Substitutions in a nanobody directed at a Kaistia rhodanese-related sulfurtransferase

The target, a rhodanese-related sulfurtransferase from Kaistia or one domain of it, has the sequence: MTRSLKSLDAQAVARLQKEGALLVDVREPGEYAQAHIPGSQNIALSRLDVSELPLAPEQRVVFFCAGGTRTSNNASRLVAKAGRAEAYVMQGGISAWRSAGLPVESVQRDPAKDAQPGQSFFSRLLGR

The starting binder, a 112-residue nanobody (VHH), has the sequence: EVQLVESGGGLVQAGGSLRLSCVASGIISEINPMAWYRQPPGNERDWVATIPFKKTFYADSVKGRFTVSRDNAKNTLYLQMNSLEPEDTATYYCWDQVRQIWGQGTLVTVSS

The two are predicted to dock like this:
Amino acid sequence: MTRSLKSLDAQAVARLQKEGALLVDVREPGEYAQAHIPGSQNIALSRLDVSELPLAPEQRVVFFCAGGTRTSNNASRLVAKAGRAEAYVMQGGISAWRSAGLPVESVQRDPAKDAQPGQSFFSRLLGR
Amino acid sequence: EVQLVESGGGLVQAGGSLRLSCVASGIISEINPMAWYRQPPGNERDWVATIPFKKTFYADSVKGRFTVSRDNAKNTLYLQMNSLEPEDTATYYCWDQVRQIWGQGTLVTVSS
Repeated sequence: MTRSLKSLDAQAVARLQKEGALLVDVREPGEYAQAHIPGSQNIALSRLDVSELPLAPEQRVVFFCAGGTRTSNNASRLVAKAGRAEAYVMQGGISAWRSAGLPVESVQRDPAKDAQPGQSFFSRLLGR
Repeated sequence: EVQLVESGGGLVQAGGSLRLSCVASGIISEINPMAWYRQPPGNERDWVATIPFKKTFYADSVKGRFTVSRDNAKNTLYLQMNSLEPEDTATYYCWDQVRQIWGQGTLVTVSS
């Protein structure tokens, strides 16, 4: 039977995450790197068909994008990727998450910077 | 690059206990789901437990005997295994679900 993805608001998604749901950011890696939900996994829609989504048994999954349009337009692909897992979308995407005052982080600190001892230590200290 | 290193495996008699550790080489967010899996000899890797934030999930075969916990200040995940049975013999792996990286594993052998 065809399943649809139920929508959840950002606060409900935050509660599900603390109950063990995996949050999956379907935006492109550059978007994820600049700002993402802590603990979320990035599986871009452009790579969805070739990406693994390993979930523990009974682990729920919540998909989201920037504002909800990409997840809405791709719902059937996301249902298929989730398999038998209970799956949701976050209404309003990461924009709604931010508007609700929930935390975001970025992928910082290129590891290549630690290849420069001495100056790199001083530089790292100043950048903090 | 975050790397995961498991330790604490070994030979133990049935009914005994072991505590496994998984040390991450970098900072892992406390909301980041982490898990333990195990691979019995000649079998597929089986899920053991998942610890997102504070909620834990356990496979039925280990519920009540195993406890997962984490020490976020040390970037370390623990698996306390009590009342061990020969069927628990396996290589135990820790897994970072967000980064999808595995440790190299630590062997637990439970003798009858």

The site spans target residues Q17 to L22, P38 and G39, and the loop around P54 to P57. The nanobody meets it with all three binding loops (CDR1 to CDR3) and framework residue W47. Numbering is sequential along each chain, and residues belong to the binder unless marked as the target's. All structures and outcomes here are predicted, and none is measured. Each variant is built on the running best and compared with it.

The first variant pairs P33L in CDR1 with F57M in CDR2. P33 grazes target L22 and G39, while F57 rests on target G20. The pair is predicted to be strongly deleterious. No reliable binding arrangement emerges, so contacts cannot show which substitution is responsible.

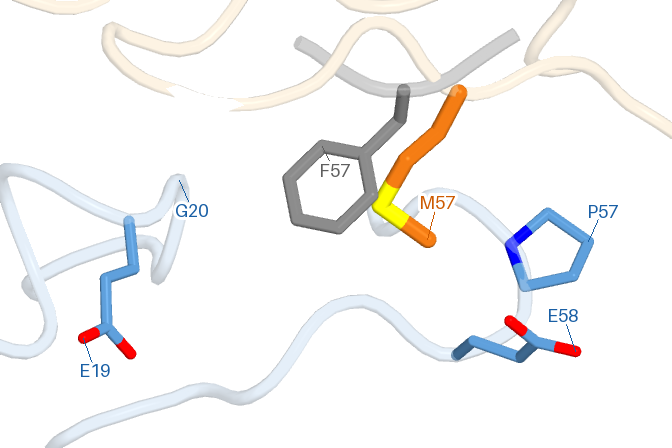
F57M is shown with the old side chain in gray, the new one in orange, and target E19, G20, P57 and E58 in blue. Only one of the repeated predictions is pictured each time, with dashes for its possible hydrogen bonds; a bond that most other predictions lack is treated as absent in the text.

P52A and F53W alter CDR2 residues lying against target G20 and K18, respectively. The result is computed to be favorable and becomes the running best. Both positions keep their partners, but the nanobody shifts: I31 trades target Q17 for target G39, and K55 reaches target G20. This reseating may explain the gain, which cannot be assigned to either substitution alone.

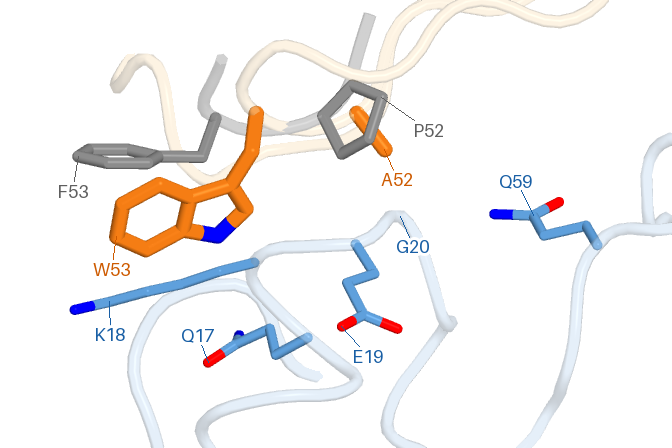
P52A and F53W are shown beside target Q17, K18, E19 and G20.

Next come P33Q and F57W. P33 has only marginal contact, whereas F57 now sits against target G20, A56, E58 and Q59. The variant is predicted to be neutral and is set aside. W57 hydrogen-bonds to the backbone of target P57, and Q97 to target Q59. These gains may be offset as I31 leaves target P38 and G39, and K55 leaves target E19.

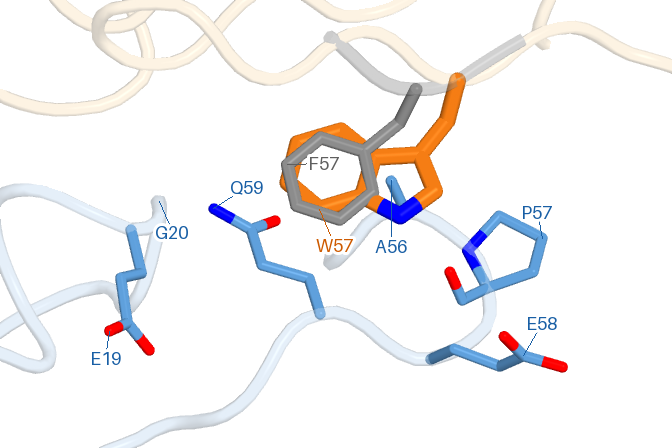
F57W is shown with target G20 and A56 to Q59.

N32S shortens a CDR1 residue that just brushes target G39. It is predicted to be tolerated, without gain, and is not retained. Serine makes the same faint contact, suggesting a peripheral position, although V98 loses its contact with target G39.

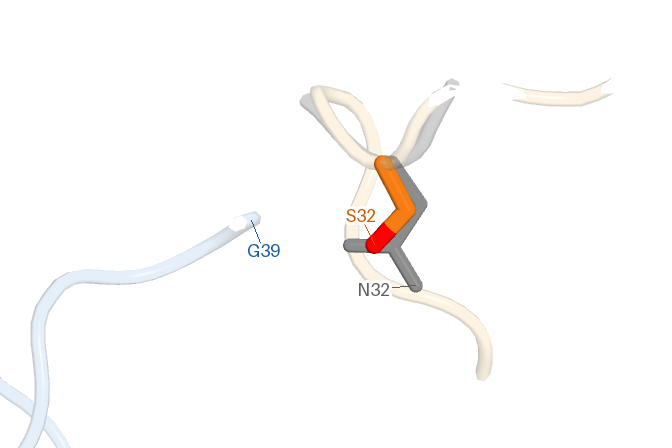
N32S is shown next to target G39.

I31S, N32Y and F57R are made together. I31 lies on target P38 and G39, N32 skims target G39, and F57 covers target G20, A56, E58 and Q59. The combination is predicted to be severely damaging, and the nanobody cannot be placed with confidence. Exchanging two hydrophobic contact residues for polar or charged ones is a plausible cause, as is the added bulk at position 32.

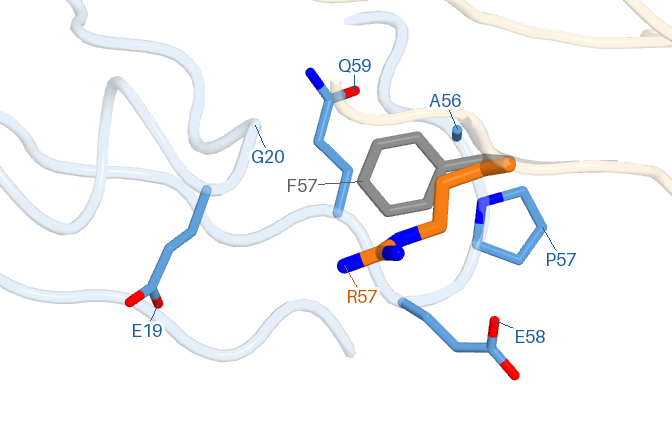
F57R, overlaid on the earlier design's pose, is shown with target G20 and A56 to Q59.

I31W alone enlarges the residue lying on target P38 and G39. The modelled interaction gets stronger, and the substitution is carried forward. Tryptophan keeps target P38 and, in place of target G39, reaches Q17 and K18 on the target helix. Its broad ring probably suits the methylene groups of these long polar side chains.

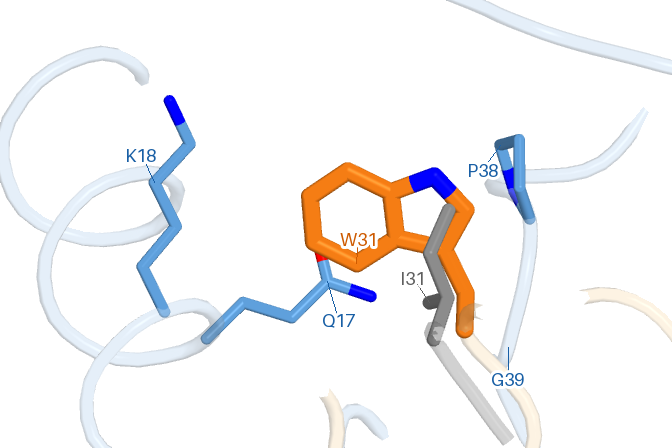
I31W is shown with target Q17, K18, P38 and G39.

W31N is combined with Q97W and V98N in CDR3. W31 spans target Q17, K18 and P38. Q97 touches target L22 and hydrogen-bonds to the backbone of target P54, while V98 meets target G39 and S40. The variant is computed to be highly unfavorable. The pose moves, and W97 contacts target L22, V24, Q41 and L53, with hydrogen bonds to target G39 and Q41. These apparently fail to make up for the lost bond to target P54, the retreat of position 31 from the helix, and reduced packing at positions 47, 52, 55 and 98.

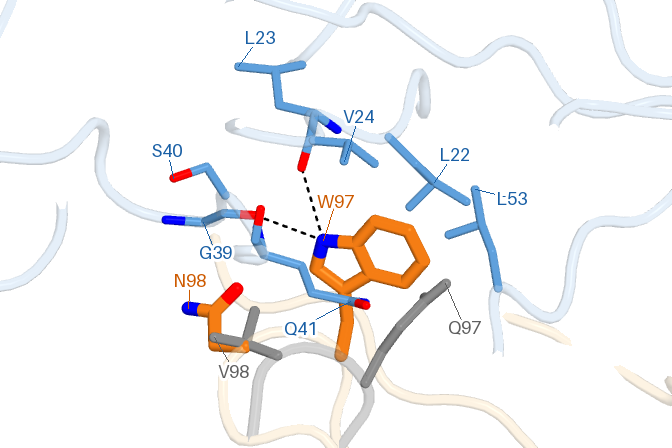
Q97W and V98N are shown among target L22, V24, G39 to Q41 and L53.

W31F, M34L and W53Y replace two tryptophans and a methionine. W31 touches target Q17, K18 and P38, W53 touches target K18, and M34 has no persistent target partner. The set is predicted to be beneficial and becomes the running best. Both smaller rings stay on the helix, S29 takes over the contact with target P38, and V98 adds target Q41. Smaller aromatics may let the loops settle closer, though an indirect effect of L34 is also possible.

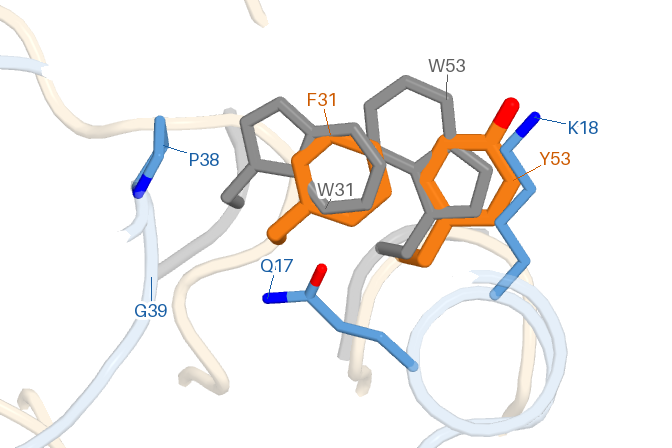
W31F and W53Y are shown with target Q17, K18, P38 and G39.

S29A, F31Y and Y53P change the serine on target P38 and the two rings at target Q17 and K18. The modelled interaction gets weaker. A29 disengages, although Y31 reaches target P38 and K54 gains a backbone hydrogen bond with target K18. The cost may come from lost packing on target G20 and L22, or from K55 approaching the like charge of target R60.

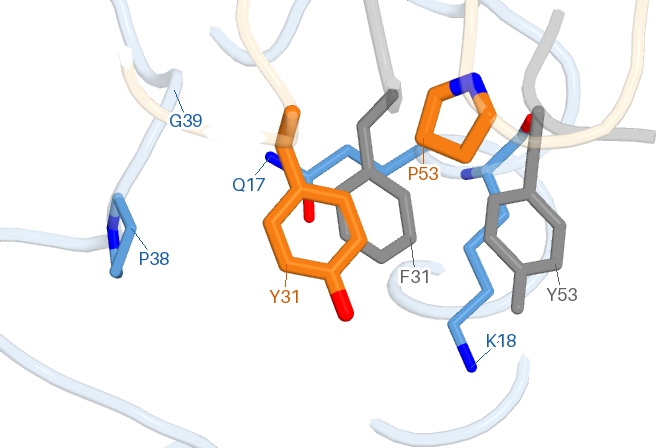
F31Y and Y53P are shown near target Q17, K18, P38 and G39.

Another variant carries F57N, Q97S and V98Y. F57 contacts target A56 and Q59, Q97 links target L22 and P54, and V98 fits against target G39, S40 and Q41. It is far inferior by the score and yields no dependable pose. Two shortened side chains and a bulky tyrosine could each disturb the fit, but their effects are not separable.

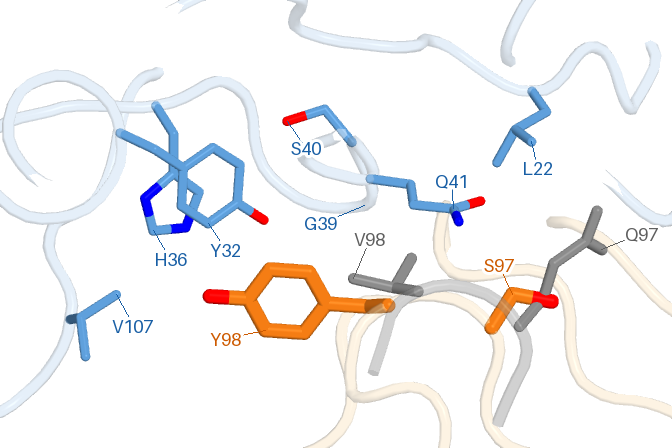
V98Y and Q97S, overlaid on the earlier design's pose, are shown with target L22, Y32 and G39 to Q41.

F31S, P33N and A52L replace residues touching target Q17 and K18, target L22, and target G20, respectively. The outcome is predicted to be neutral, and the running best stands. S31 makes only glancing contacts, but N33 hydrogen-bonds to target Q59 and Y53 extends to target Q17. These additions may compensate for the missing ring.

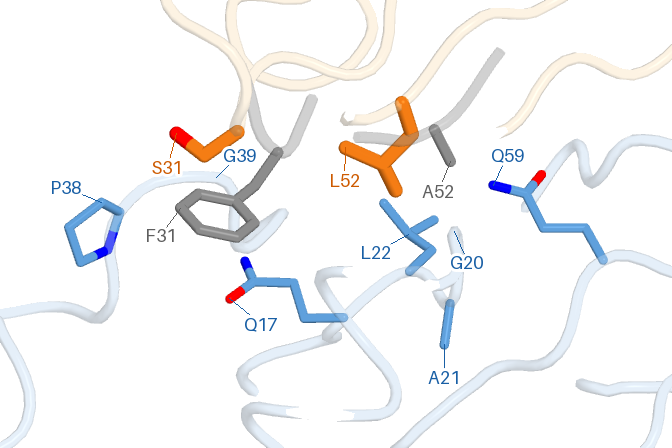
F31S and A52L are shown with target Q17, G20, L22, P38 and G39.

S29Y and F31H act on the serine at target P38 and the ring at target Q17 and K18. The pair is computed to be unfavorable. Y29 finds no lasting partner, and H31 moves to target P38 and G39, hydrogen-bonding to the latter's backbone. That bond seems insufficient to repay the lost packing, which includes that of V98 on target Q41.

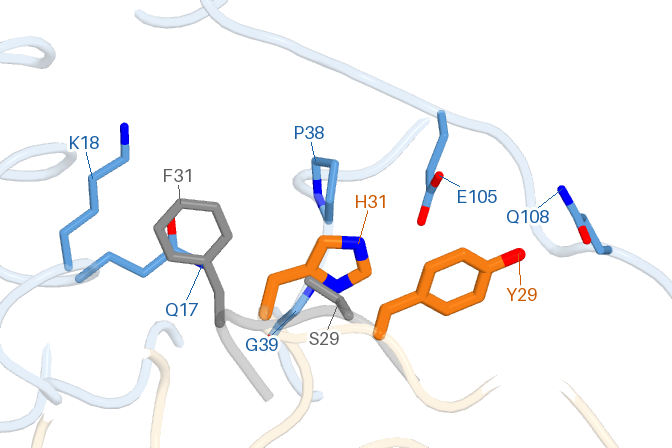
F31H and S29Y are shown with target Q17, K18, P38, G39, E105 and Q108.

N32T puts a branched side chain where asparagine lightly touches target G39. It is predicted to be neutral and is not adopted. The contacts are unchanged, again suggesting that small polar residues are interchangeable here.

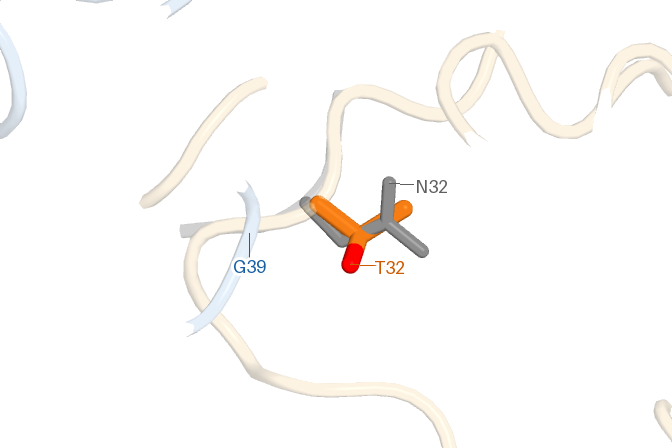
N32T is shown beside target G39.

T50G, Y53N and V98I are tested together. T50 grazes target A56, Y53 lies along target K18, and V98 contacts target G39 to Q41. The modelled interaction gets much weaker. N53 still meets target K18, but I98 loses target S40, and CDR1 gives up contacts with target K18, L22 and P38. The spread of losses suggests poorer seating overall, without identifying one cause.

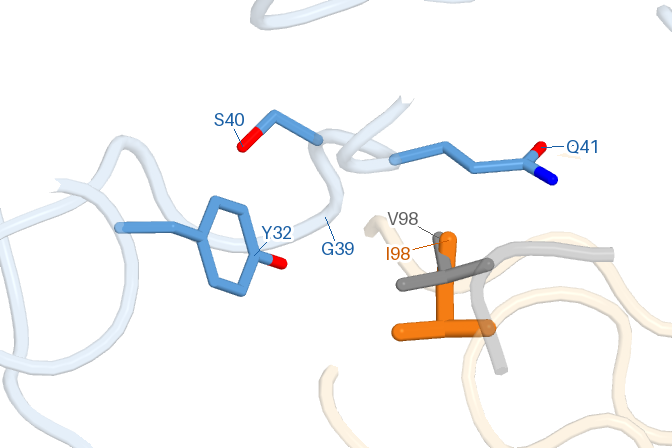
V98I is shown with target Y32, G39, S40 and Q41.

V98L alone adds one carbon to the side chain set against target G39, S40 and Q41. It is predicted to be strongly deleterious. Leucine only skims target Y32 and S40, Q97 loses its hydrogen bond to target P54, and S29 leaves target P38. The longer, differently branched side chain probably cannot sit as close as valine and displaces its CDR3 neighbor.

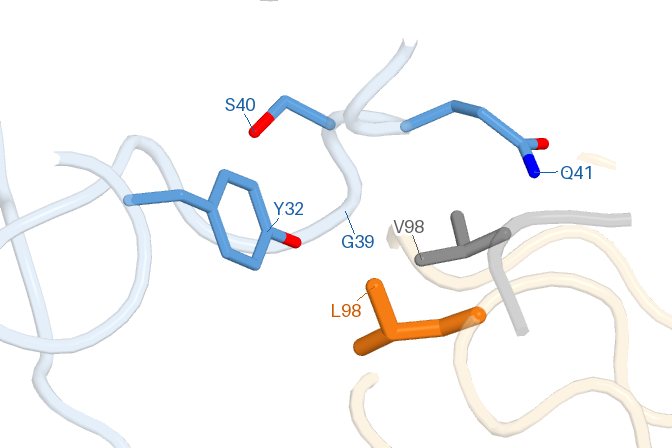
V98L is shown near target Y32, G39, S40 and Q41.

Y53V and K55R replace the ring on target K18 and the lysine on target E19 and G20. They are predicted to be tolerated but bring no advantage and are not kept. V53 stays on target K18, K54 makes a backbone hydrogen bond to the same residue, and R55 forms a salt bridge with target E58. Packing lost by S29, A52 and F57 may cancel these polar gains.

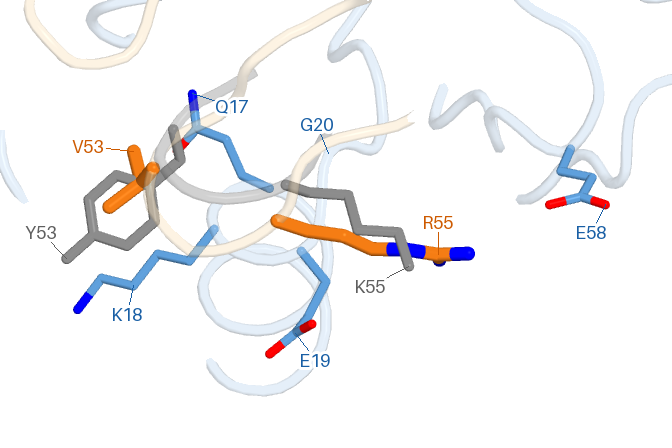
K55R and Y53V are shown with target Q17 to G20 and E58.

F31N exchanges the ring on target Q17 and K18 for a small amide. The substitution is predicted to be damaging. N31 contacts only target P38, which S29 releases. Asparagine is likely too short and polar to cover the helix, and no other binder residue gains a contact in return.

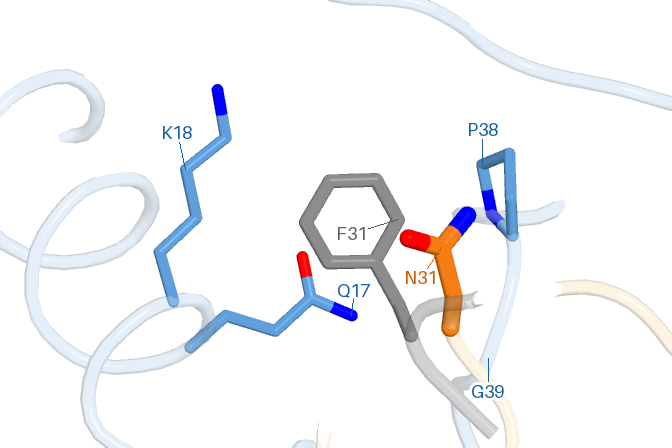
F31N is shown with target Q17, K18, P38 and G39.

F31Y adds a hydroxyl to the same ring on target Q17 and K18. It is predicted to be neutral, so F31 stays. Tyrosine preserves both helix contacts, which suggests that the ring is the useful feature. S29 loses target P38 at no evident cost.

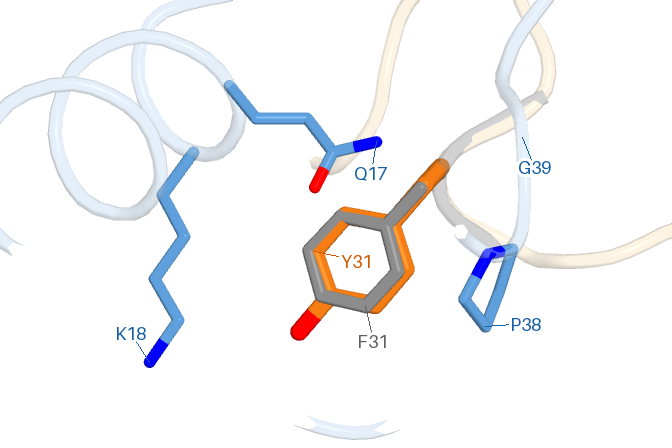
F31Y is shown beside target Q17, K18, P38 and G39.

The overall best design carries I31F, M34L, P52A and F53Y relative to the start. It is computed to be far more favorable than the starting nanobody, and its interface is predicted with confidence. Its sequence is: EVQLVESGGGLVQAGGSLRLSCVASGIISEFNPLAWYRQPPGNERDWVATIAYKKTFYADSVKGRFTVSRDNAKNTLYLQMNSLEPEDTATYYCWDQVRQIWGQGTLVTVSS

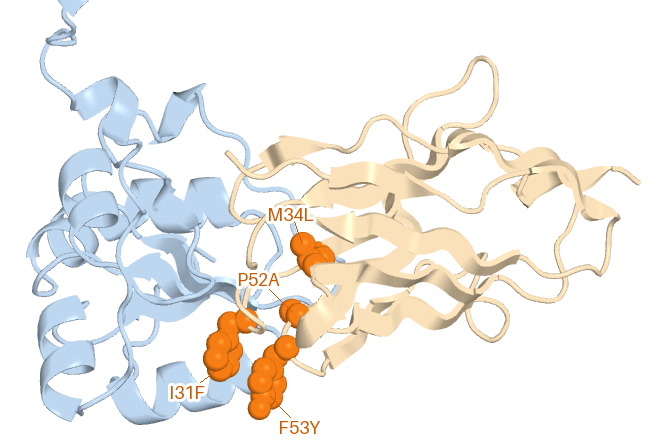
The final complex is shown with the target in pale blue, the binder in pale orange, and side chains that differ from the start as orange spheres.

Against this target, the predictions favor close packing over added polar bonds, since no variant with a new hydrogen bond or salt bridge surpasses the running best. Position 31 is best served by an aromatic ring on target Q17 and K18: tryptophan improves on isoleucine, and phenylalanine and tyrosine are about equal. Asparagine there is unfavorable, and serine is tolerated in one combination that adds contacts elsewhere. In CDR2, the favored arrangement has A52 on target G20, Y53 on target K18 and K55 on target E19 and G20, though these positions accept alternatives in combination. Position 32 accepts small polar residues, and the contact made by S29 appears dispensable.

The predictions also favor keeping W47 on target A56 and P57, and W95 on target P54, in the sense that both contacts persist in the best design, although neither residue is varied. An aromatic at position 57, against target A56 and Q59, and Q97, bonded to the backbone of target P54, both appear valuable, but the evidence comes only from combined substitutions. The sharpest preference is for compact valine at position 98, against target G39 to Q41. Every variant that replaces it is predicted to be far worse, including leucine alone, so even a conservative enlargement there is best avoided.